Editing a nanobody against 7,8-dihydroneopterin aldolase

This site on the 7,8-dihydroneopterin aldolase of Legionellales posed a problem of mixed chemistry. Its largely helical surface set a few hydrophobic side chains among acids, amides and a histidine, so a binder had to cover the greasy parts while replacing the water it stripped from the polar ones. All structures here were computed, and the effect of each edit was judged from how a model rated the interface, without any measurement.

Target sequence: MDTLHIKALNVSTKIGVYAWEQRINQQLLIDISIETDISACEDDLSKTIDYAALCETVTHFVEANSFQLIETVANEVAQLIQQQFKVAQITVAVSKPHAVKNAGTIQVIVRR

Starting nanobody sequence: EVQLQASGGGLVQAGGSLRLSCAASRSISEFYLMGWYRQAPGKQRELVASINKRGSTNYPDSVKGRFAISRDNAENTVYLQMNSLKPEDTAVYYCNTVVRGAESFWGQGTQVTVSS

Predicted structure:
Amino acid sequence: MDTLHIKALNVSTKIGVYAWEQRINQQLLIDISIETDISACEDDLSKTIDYAALCETVTHFVEANSFQLIETVANEVAQLIQQQFKVAQITVAVSKPHAVKNAGTIQVIVRR
Amino acid sequence: EVQLQASGGGLVQAGGSLRLSCAASRSISEFYLMGWYRQAPGKQRELVASINKRGSTNYPDSVKGRFAISRDNAENTVYLQMNSLKPEDTAVYYCNTVVRGAESFWGQGTQVTVSS
């Protein structure tokens, strides 16, 4: 089984449990891995996942929302993609740089 | 549950225009993402237009510049204006909305047929 990877999709949203975090936009990095069959696409966009549309859909959803937890972002992004693009197996990883001052990033990974 | 009623499809000559409407059973100000998808026979369903709660829109290259999505909060309706229609635009068109928690609702399709 083949995999489509979208790496480091940069989205800007309000994220965090503190009041000041809800007043500013912060960047999250989203990695998306989708199980697919590449051999069936026949060089035809209509027979495979439109990754440009997927990225824009995720971006527009996240930017229209505010979140407290990156766990919620990861879960909702996974659900969104499965419902709108009808994918069977997906992994979504959400990274919040600077969430903890002595950690480079904090990352949540959901598999669905 | 959100009920969506899509309408405005029909038969049109190439180069013509149609306006699709998607009436919602609840205030569309609650919707984080609203969109139009289409599915032609033998093809996967594809996004043709979306608009988010902040008003940002998205179109694939195949329709960019010809299609325009808009919303009317007073009428709880999302519109798709389709101009310069081509036979390749022939499909069943579906409206969709996404609410809090990423729950997604779909309208019944409306047929658009573009004759050459």
């Amino acid at each position: 089984m083949d995999t489509l990877h979208i790496k480091a999709l940069n989205v800007s949203t309000k994220i965090g449990v503190y009041a000041w975090e809800q007043r500013i936009n912060q960047q999250l990095l989203i990695d998306i891995s989708i199980e697919t069959d590449i051999s069936a696409c026949e060089d035809d966009l209509s027979k495979t996942i439109d990754y440009a549309a997927l990225c824009e859909t995720v971006t527009h959803f996240v930017e229209a929302n505010s979140f407290q937890l990156i766990e919620t972002v990861a879960n909702e992004v996974a659900q969104l993609i499965q419902q709108q693009f009808k994918v069977a197996q997906i992994t979504v990883a959400v990274s919040k740089p600077h969430a903890v001052k002595n950690a480079g990033t904090i990352q949540v990974i959901v598999r669905r | 549950e959100v009920q969506l009623q899509a309408s405005g499809g029909g038969l049109v000559q190439a180069g013509g225009s149609l306006r699709l409407s998607c009436a919602a059973s609840r205030s569309i100000s609650e919707f984080y993402l609203m969109g139009w998808y289409r599915q032609a026979p033998g093809k996967q369903r594809e996004l043709v237009a979306s608009i988010n709660k902040r008003g940002s829109t998205n179109y694939p290259d195949s329709v960019k510049g010809r299609f325009a999505i808009s919303r009317d909060n007073a009428e709880n309706t999302v519109y798709l204006q389709m101009n310069s229609l081509k036979p390749e635009d022939t499909a069943v068109y579906y409206c969709n909305t996404v609410v809090r928690g990423a729950e997604s609702f779909w309208g019944q399709g409306t047929q658009v047929t573009v004759s050459s």

Numbering runs sequentially along each chain and follows no antibody scheme. Edits were always to the nanobody, and the aldolase's residues are marked as the target's. Each mutant was built on and compared with the best design so far, called the template.

At the start, the nanobody's CDR1 lay against target F61 and N65, and CDR2 against target E56, H60, E63 and A64. CDR3 reached target F61, E76, L80, Q83 and Q84, while framework residues added contacts with target S46, K47, A53, Q83 and Q84.

1. G101→D changed a CDR3 glycine that only grazed target E76 and Q79. Predicted binding was reduced, and the starting design remained the template. The mutant could not be placed on the target with confidence, so its contacts were unknown. A carboxylate near target E76 may have been repelled.

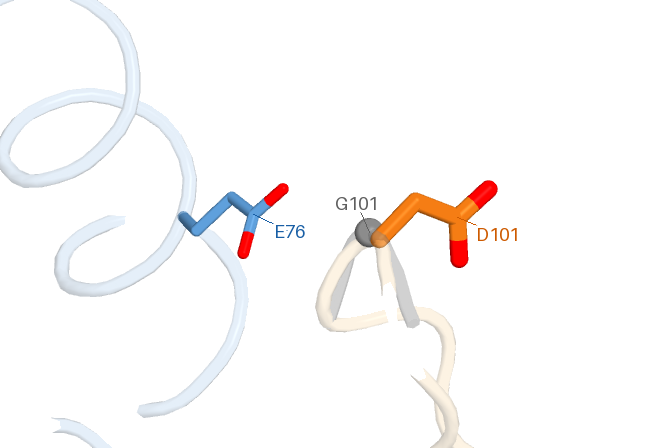
The G101→D edit is shown with target E76, with the old side chain gray, the new one orange and target residues blue. Throughout, dashed lines are the polar contacts of just the one model drawn; only those that persist from model to model count as bonds in the text.

2. V98→Q and E103→N were made together in CDR3. The valine had packed against target F61 and L80, whereas the glutamate had scarcely reached target Q79 and Q83. The calculation disfavored the pair, which was dropped. No reliable pose emerged. Putting a polar amide against two hydrophobic side chains was a plausible cost, although neither edit was tested alone.

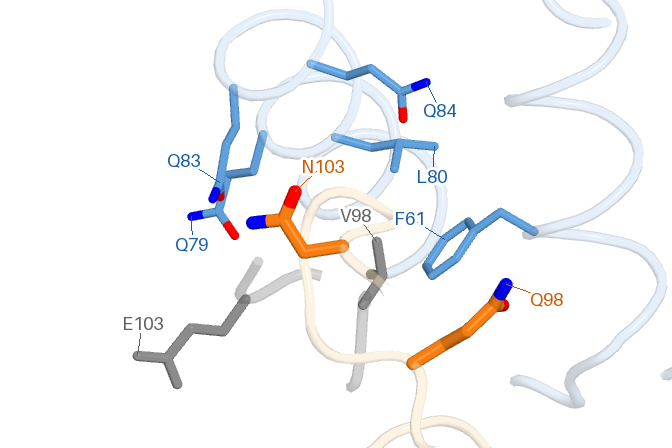
V98→Q and E103→N are shown with target F61, Q79, L80, Q83 and Q84.

3. L33→A shortened a CDR1 leucine that lightly touched target T57, H60, F61, L80 and Q84, and V99→P replaced a CDR3 valine at the edge of target F61. Predicted affinity was lower, so the template stood. The binding geometry became uncertain. Alanine might have left a hollow over the target's hydrophobic patch, or proline might have forced CDR3 into an unsuitable shape.

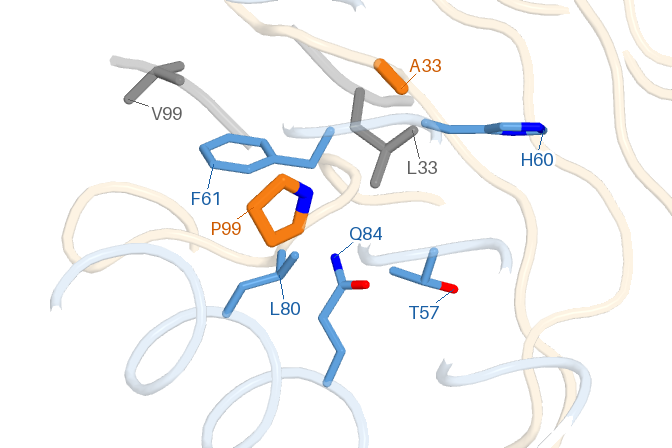
L33→A and V99→P are overlaid on the template's pose, with target T57, H60, F61, L80 and Q84.

4. R54→K in CDR2 was combined with V99→G in CDR3. The arginine had hydrogen-bonded to the backbone of target E63 and rested on target A64, and the valine had brushed target F61. These edits were predicted to boost binding greatly, and the mutant became the template. Lysine kept both of arginine's contacts and glycine still brushed target F61, while framework K43 lost its hydrogen bond to target S46. The contacts therefore did not explain the gain. Glycine may have let CDR3 settle more comfortably, but the credit could not be divided.

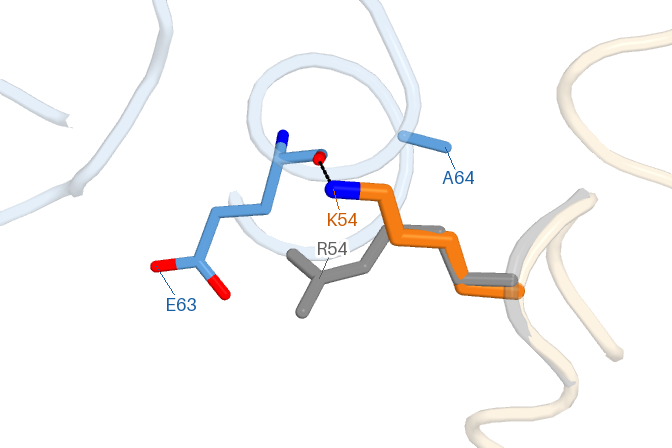
R54→K is shown with target E63 and A64.

5. Y32→D replaced a CDR1 ring lying on target F61 and N65, and N58→R lengthened a CDR2 residue that touched target E56. The combination was predicted to destabilize the complex and was discarded. Yet R58 formed salt bridges with target E56 and E63, and D32 hydrogen-bonded to target N65. In the framework, R45 lost its bond to the backbone of target Q83, and Y37 its packing on target Q84. Exposed salt bridges often contribute little, and these perhaps could not offset the framework losses or a charge placed against target F61.

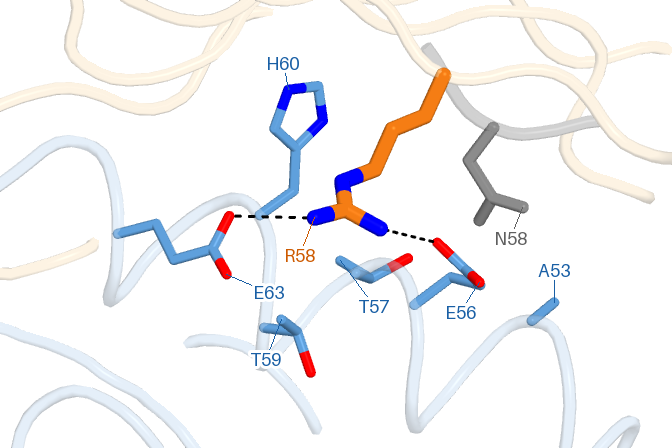
N58→R is shown with target E56, H60, E63 and their neighbors.

6. S104→D altered a CDR3 serine that packed on target Q83 and hydrogen-bonded to it through its own backbone. Predicted affinity was far lower, and the edit was not kept. The model found no convincing pose. Aspartate has the same backbone groups as serine, so the side chain was the likely trouble, since a carboxylate is costly to dehydrate in a snug position.

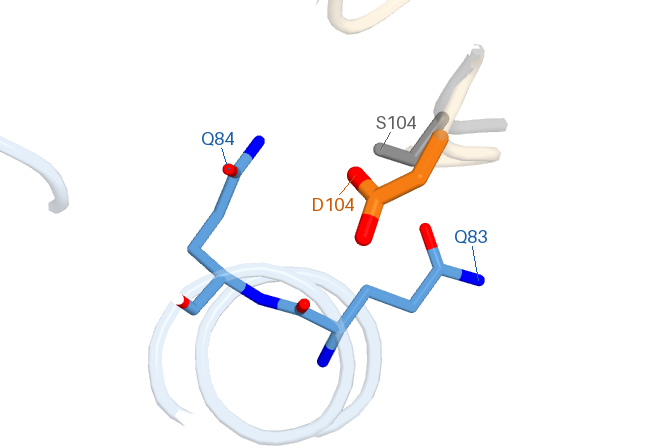
S104→D is overlaid on the template's pose, with target Q83 and Q84.

7. G101→H and S104→F put two rings into CDR3, where the glycine had skimmed target E76 and Q79 and the serine had sat against target Q83. The calculation strongly disfavored this mutant, leaving the template in place. Its position on the target was unresolved. Phenylalanine may have been too large for the serine's space, though a contribution from the histidine could not be excluded.

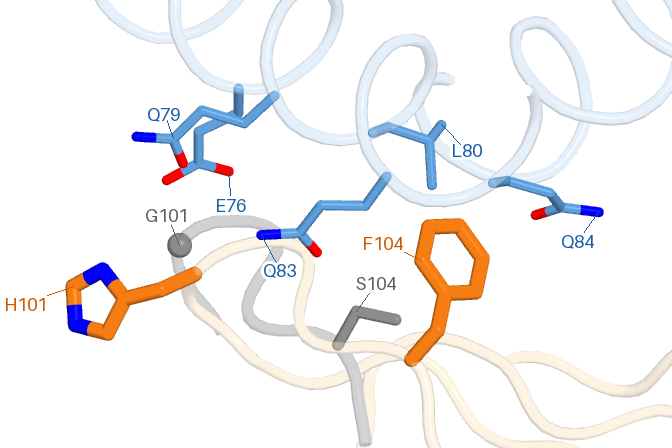
G101→H and S104→F are shown with target E76, Q79, L80, Q83 and Q84.

8. T57→A trimmed the nanobody's own T57, a CDR2 residue in marginal contact with target H60. This was predicted to diminish binding, so threonine stayed. Alanine made the same faint contact, but packing on target H60 shifted from nanobody S56 to N58, and framework R45 lost contact with target K86. These shifts offered no clear explanation. The branched threonine may have helped hold CDR2 in shape.

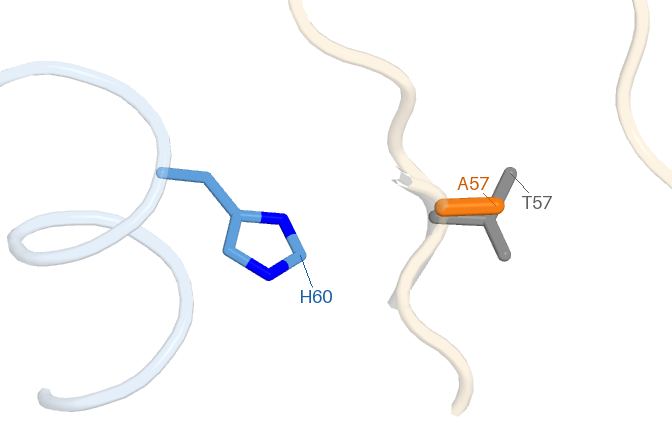
The nanobody's T57→A edit is shown with target H60.

9. N96→R and G99→F enlarged two CDR3 residues. The asparagine had hydrogen-bonded to target Q84, and the glycine had lain just within reach of target F61. Predicted binding was sharply reduced, and both edits were abandoned. No trustworthy pose was obtained. Arginine could have been too long to reproduce the bond to target Q84, and phenylalanine could have crowded the loop.

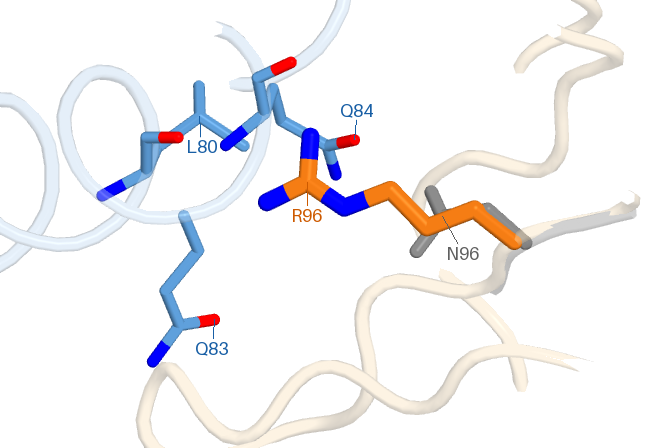
N96→R is overlaid on the template's pose, with target L80, Q83 and Q84.

10. S56→K changed a CDR2 serine that packed on target H60. Predicted affinity was higher, and this mutant became the template. Lysine also lay on the histidine, and CDR3 rearranged its backbone hydrogen bonds: G101 gained one to target Q79 and A102 one to target Q83, while S104 lost its own. Framework Q44 also lost its backbone bond to target S46. A positive charge may have suited the acidic neighborhood of target E63, although no salt bridge appeared.

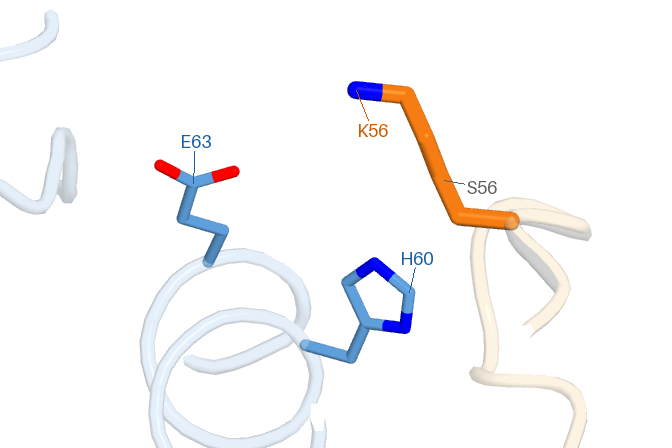
S56→K is shown with target H60 and E63.

11. L33→H in CDR1 accompanied N96→S in CDR3. In this template the leucine packed on target H60 and F61, and the asparagine bonded to target Q84. The pair was predicted to destabilize the complex severely and was set aside. S96 still bonded to target Q84, but H33 lay on target T57 and H60 and no longer on F61. Nanobody K56 lost its packing on target H60, and A102 a backbone bond to target Q79. Loss of hydrophobic cover over target F61 was a reasonable suspect, though the shorter serine may also have shifted the fit.

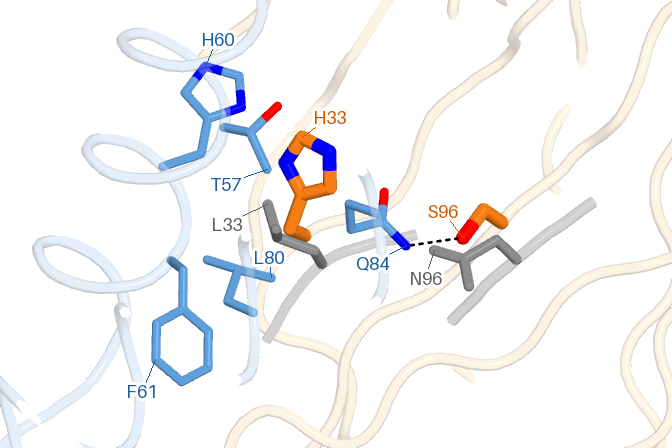
L33→H and N96→S are shown with target T57, H60, F61, L80 and Q84.

12. K56→M exchanged the lysine on target H60 for an uncharged chain of similar length. Predicted binding was reduced, and lysine was retained. Methionine still packed on the histidine, but the backbone bonds from nanobody G101 and A102 to target Q79 and Q83 disappeared, and the one from S104 returned. This reversal suggested that lysine's charge mattered beyond its length.

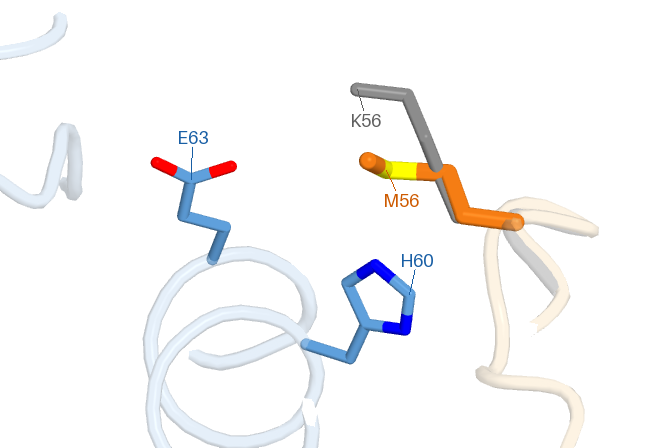
K56→M is shown with target H60 and E63.

13. Y32→I replaced the CDR1 tyrosine, which now covered target F61, A64 and N65. Predicted binding was essentially unchanged, and the template kept tyrosine. Isoleucine touched the same residues, although nanobody G101 lost its backbone bond to target Q79. Hydrophobic bulk seemed sufficient here, with no need for a ring or hydroxyl.

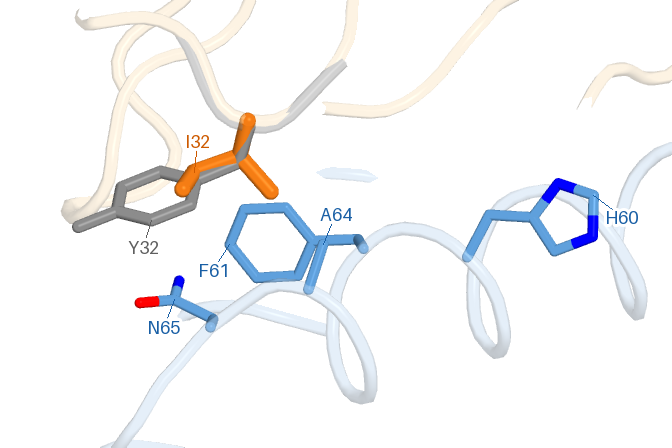
Y32→I is shown with target H60, F61, A64 and N65.

14. K56→D reversed the charge of the residue resting on target H60. The calculation disfavored the edit, and it was not carried forward. Aspartate maintained that contact, but nanobody K54 lost its bond to the backbone of target E63, and G101 its bond to target Q79. Serine, methionine and aspartate had all touched the histidine and all fared worse than lysine, which pointed to a preference for positive charge.

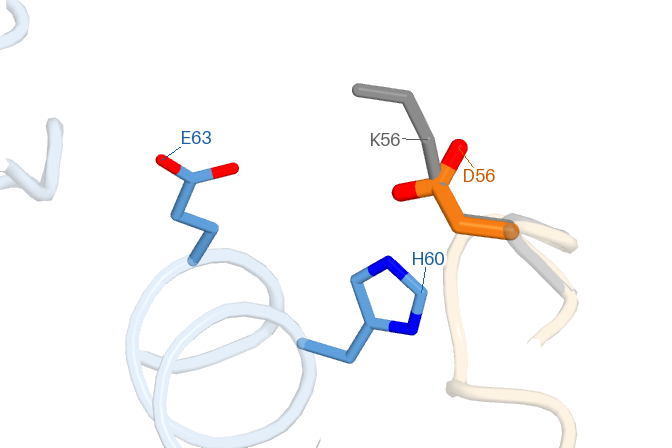
K56→D is shown with target H60 and E63.

15. Y32→R put a cation in place of the ring covering target F61, A64 and N65. This was predicted to diminish binding greatly, so the template was left as it was. Arginine hydrogen-bonded to target N65 and still touched F61, but no longer packed on A64. Nanobody N52 lost its packing on target H60, and G101 and A102 their backbone bonds to target Q79. Given the aspartate and isoleucine mutants, position 32 appeared to need nonpolar contact more than an extra hydrogen bond.

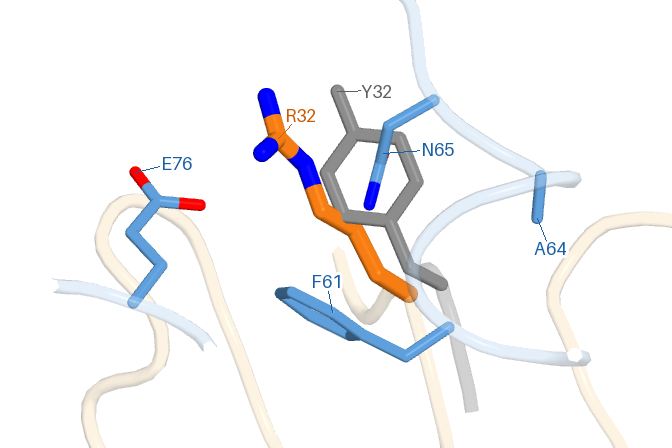
Y32→R is shown with target F61, A64, N65 and E76.

16. N58→Y substituted a ring for the CDR2 asparagine that touched target E56. Predicted binding was improved, and the mutant was adopted as the template. Tyrosine spanned target A53 as well as E56, and framework R45 gained a hydrogen bond to the backbone of target Q84. The broad ring probably covered helix surface that asparagine could not reach. The earlier arginine had not packed on target A53 either, but its pairing with Y32→D prevented a clean comparison.

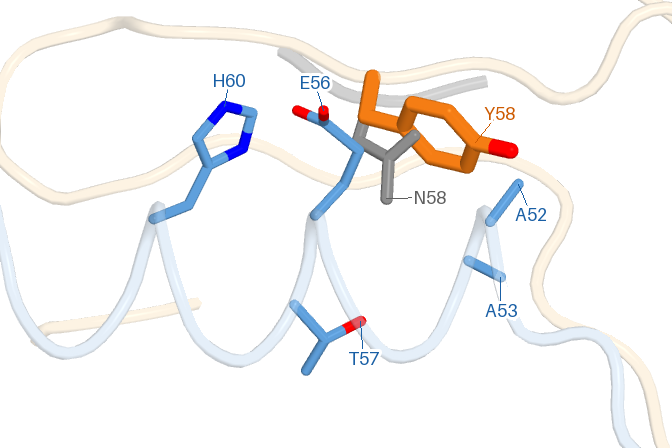
N58→Y is shown with target A52, A53, E56, T57 and H60.

17. G101→Q added a side chain to the glycine whose backbone bonded to target Q79. Predicted affinity stayed about the same, and glycine was kept. The backbone bond survived, and framework Y37 gained packing on target Q84. There appeared to be room for a neutral side chain, which suggested that the earlier aspartate had suffered from its charge, albeit in a different template.

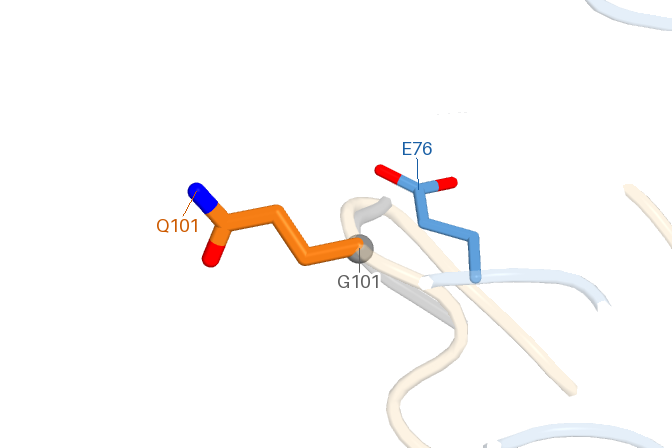
G101→Q is shown with target E76.

18. Y32→I was tried in the template carrying Y58, where tyrosine 32 still lay over target F61, A64 and N65. The calculation showed no real preference, so tyrosine remained. Isoleucine again preserved those contacts while nanobody G101 lost its bond to target Q79. That bond was apparently not essential by itself.

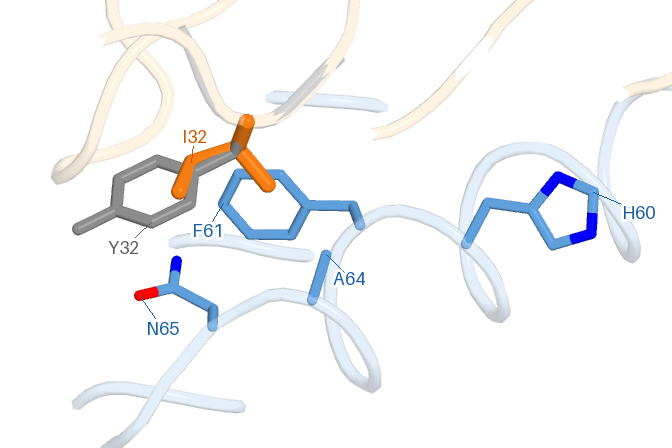
Y32→I is shown with target H60, F61, A64 and N65.

19. S104→D was tested where the serine now packed on target Q83 and hydrogen-bonded to target Q84. Predicted affinity was much lower, and the edit was rejected. Once more the mutant had no dependable pose. A large penalty in two templates strengthened the inference that this position suited a small, neutral side chain.

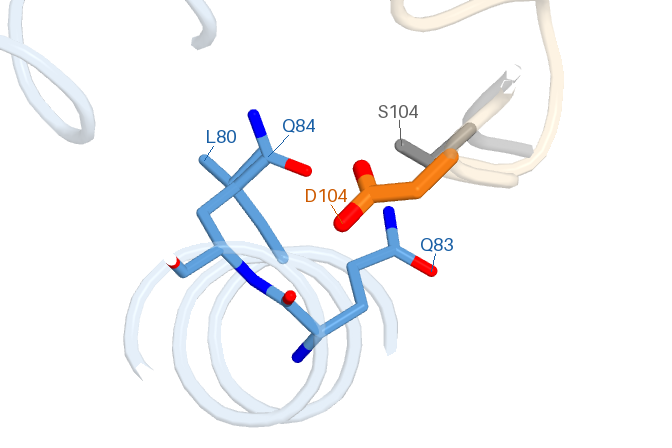
S104→D is overlaid on the template's pose, with target L80, Q83 and Q84.

The best design overall was mutant 16, which carried R54→K, S56→K, N58→Y and V99→G. Its predicted binding was far better than that of the starting nanobody, and its interface was modelled with confidence.

Final nanobody sequence: EVQLQASGGGLVQAGGSLRLSCAASRSISEFYLMGWYRQAPGKQRELVASINKKGKTYYPDSVKGRFAISRDNAENTVYLQMNSLKPEDTAVYYCNTVGRGAESFWGQGTQVTVSS

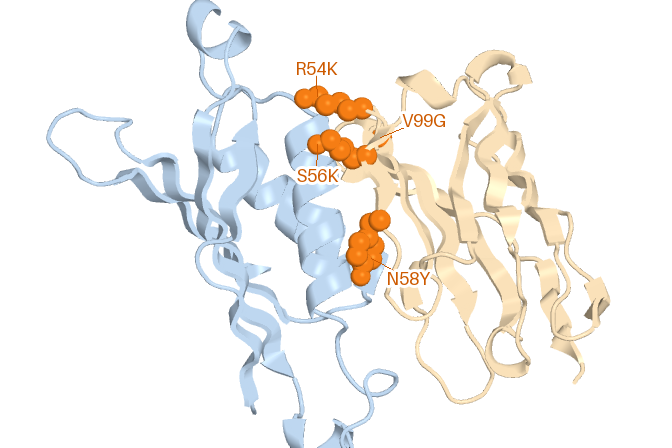
The whole final complex is shown with the target pale blue, the nanobody pale orange and the side chains that differ from the start as orange spheres.

For this target, the predictions favored hydrophobic cover over F61 and its neighbors. Tyrosine or isoleucine served at nanobody position 32, with L33 and V98 best left in place, although those two were changed only in pairs. Along the target helix running from A53 to A64, the predictions favored tyrosine at nanobody position 58, lysine at 56 and threonine at 57, while nanobody N52 and K54 bonded to the target's backbone. K54 and G99 were favored as a pair.

Target Q79, Q83 and Q84 were met by hydrogen bonds from the CDR3 backbone, from the small polar N96 and S104, and from framework Y37 and R45. The calculations argued against aspartate at nanobody positions 56, 101 and 104, against charge at 32 and, less certainly, against bulky residues at 96, 99 and 104. New salt bridges or hydrogen bonds did not ensure better predicted binding when they came at the expense of existing contacts.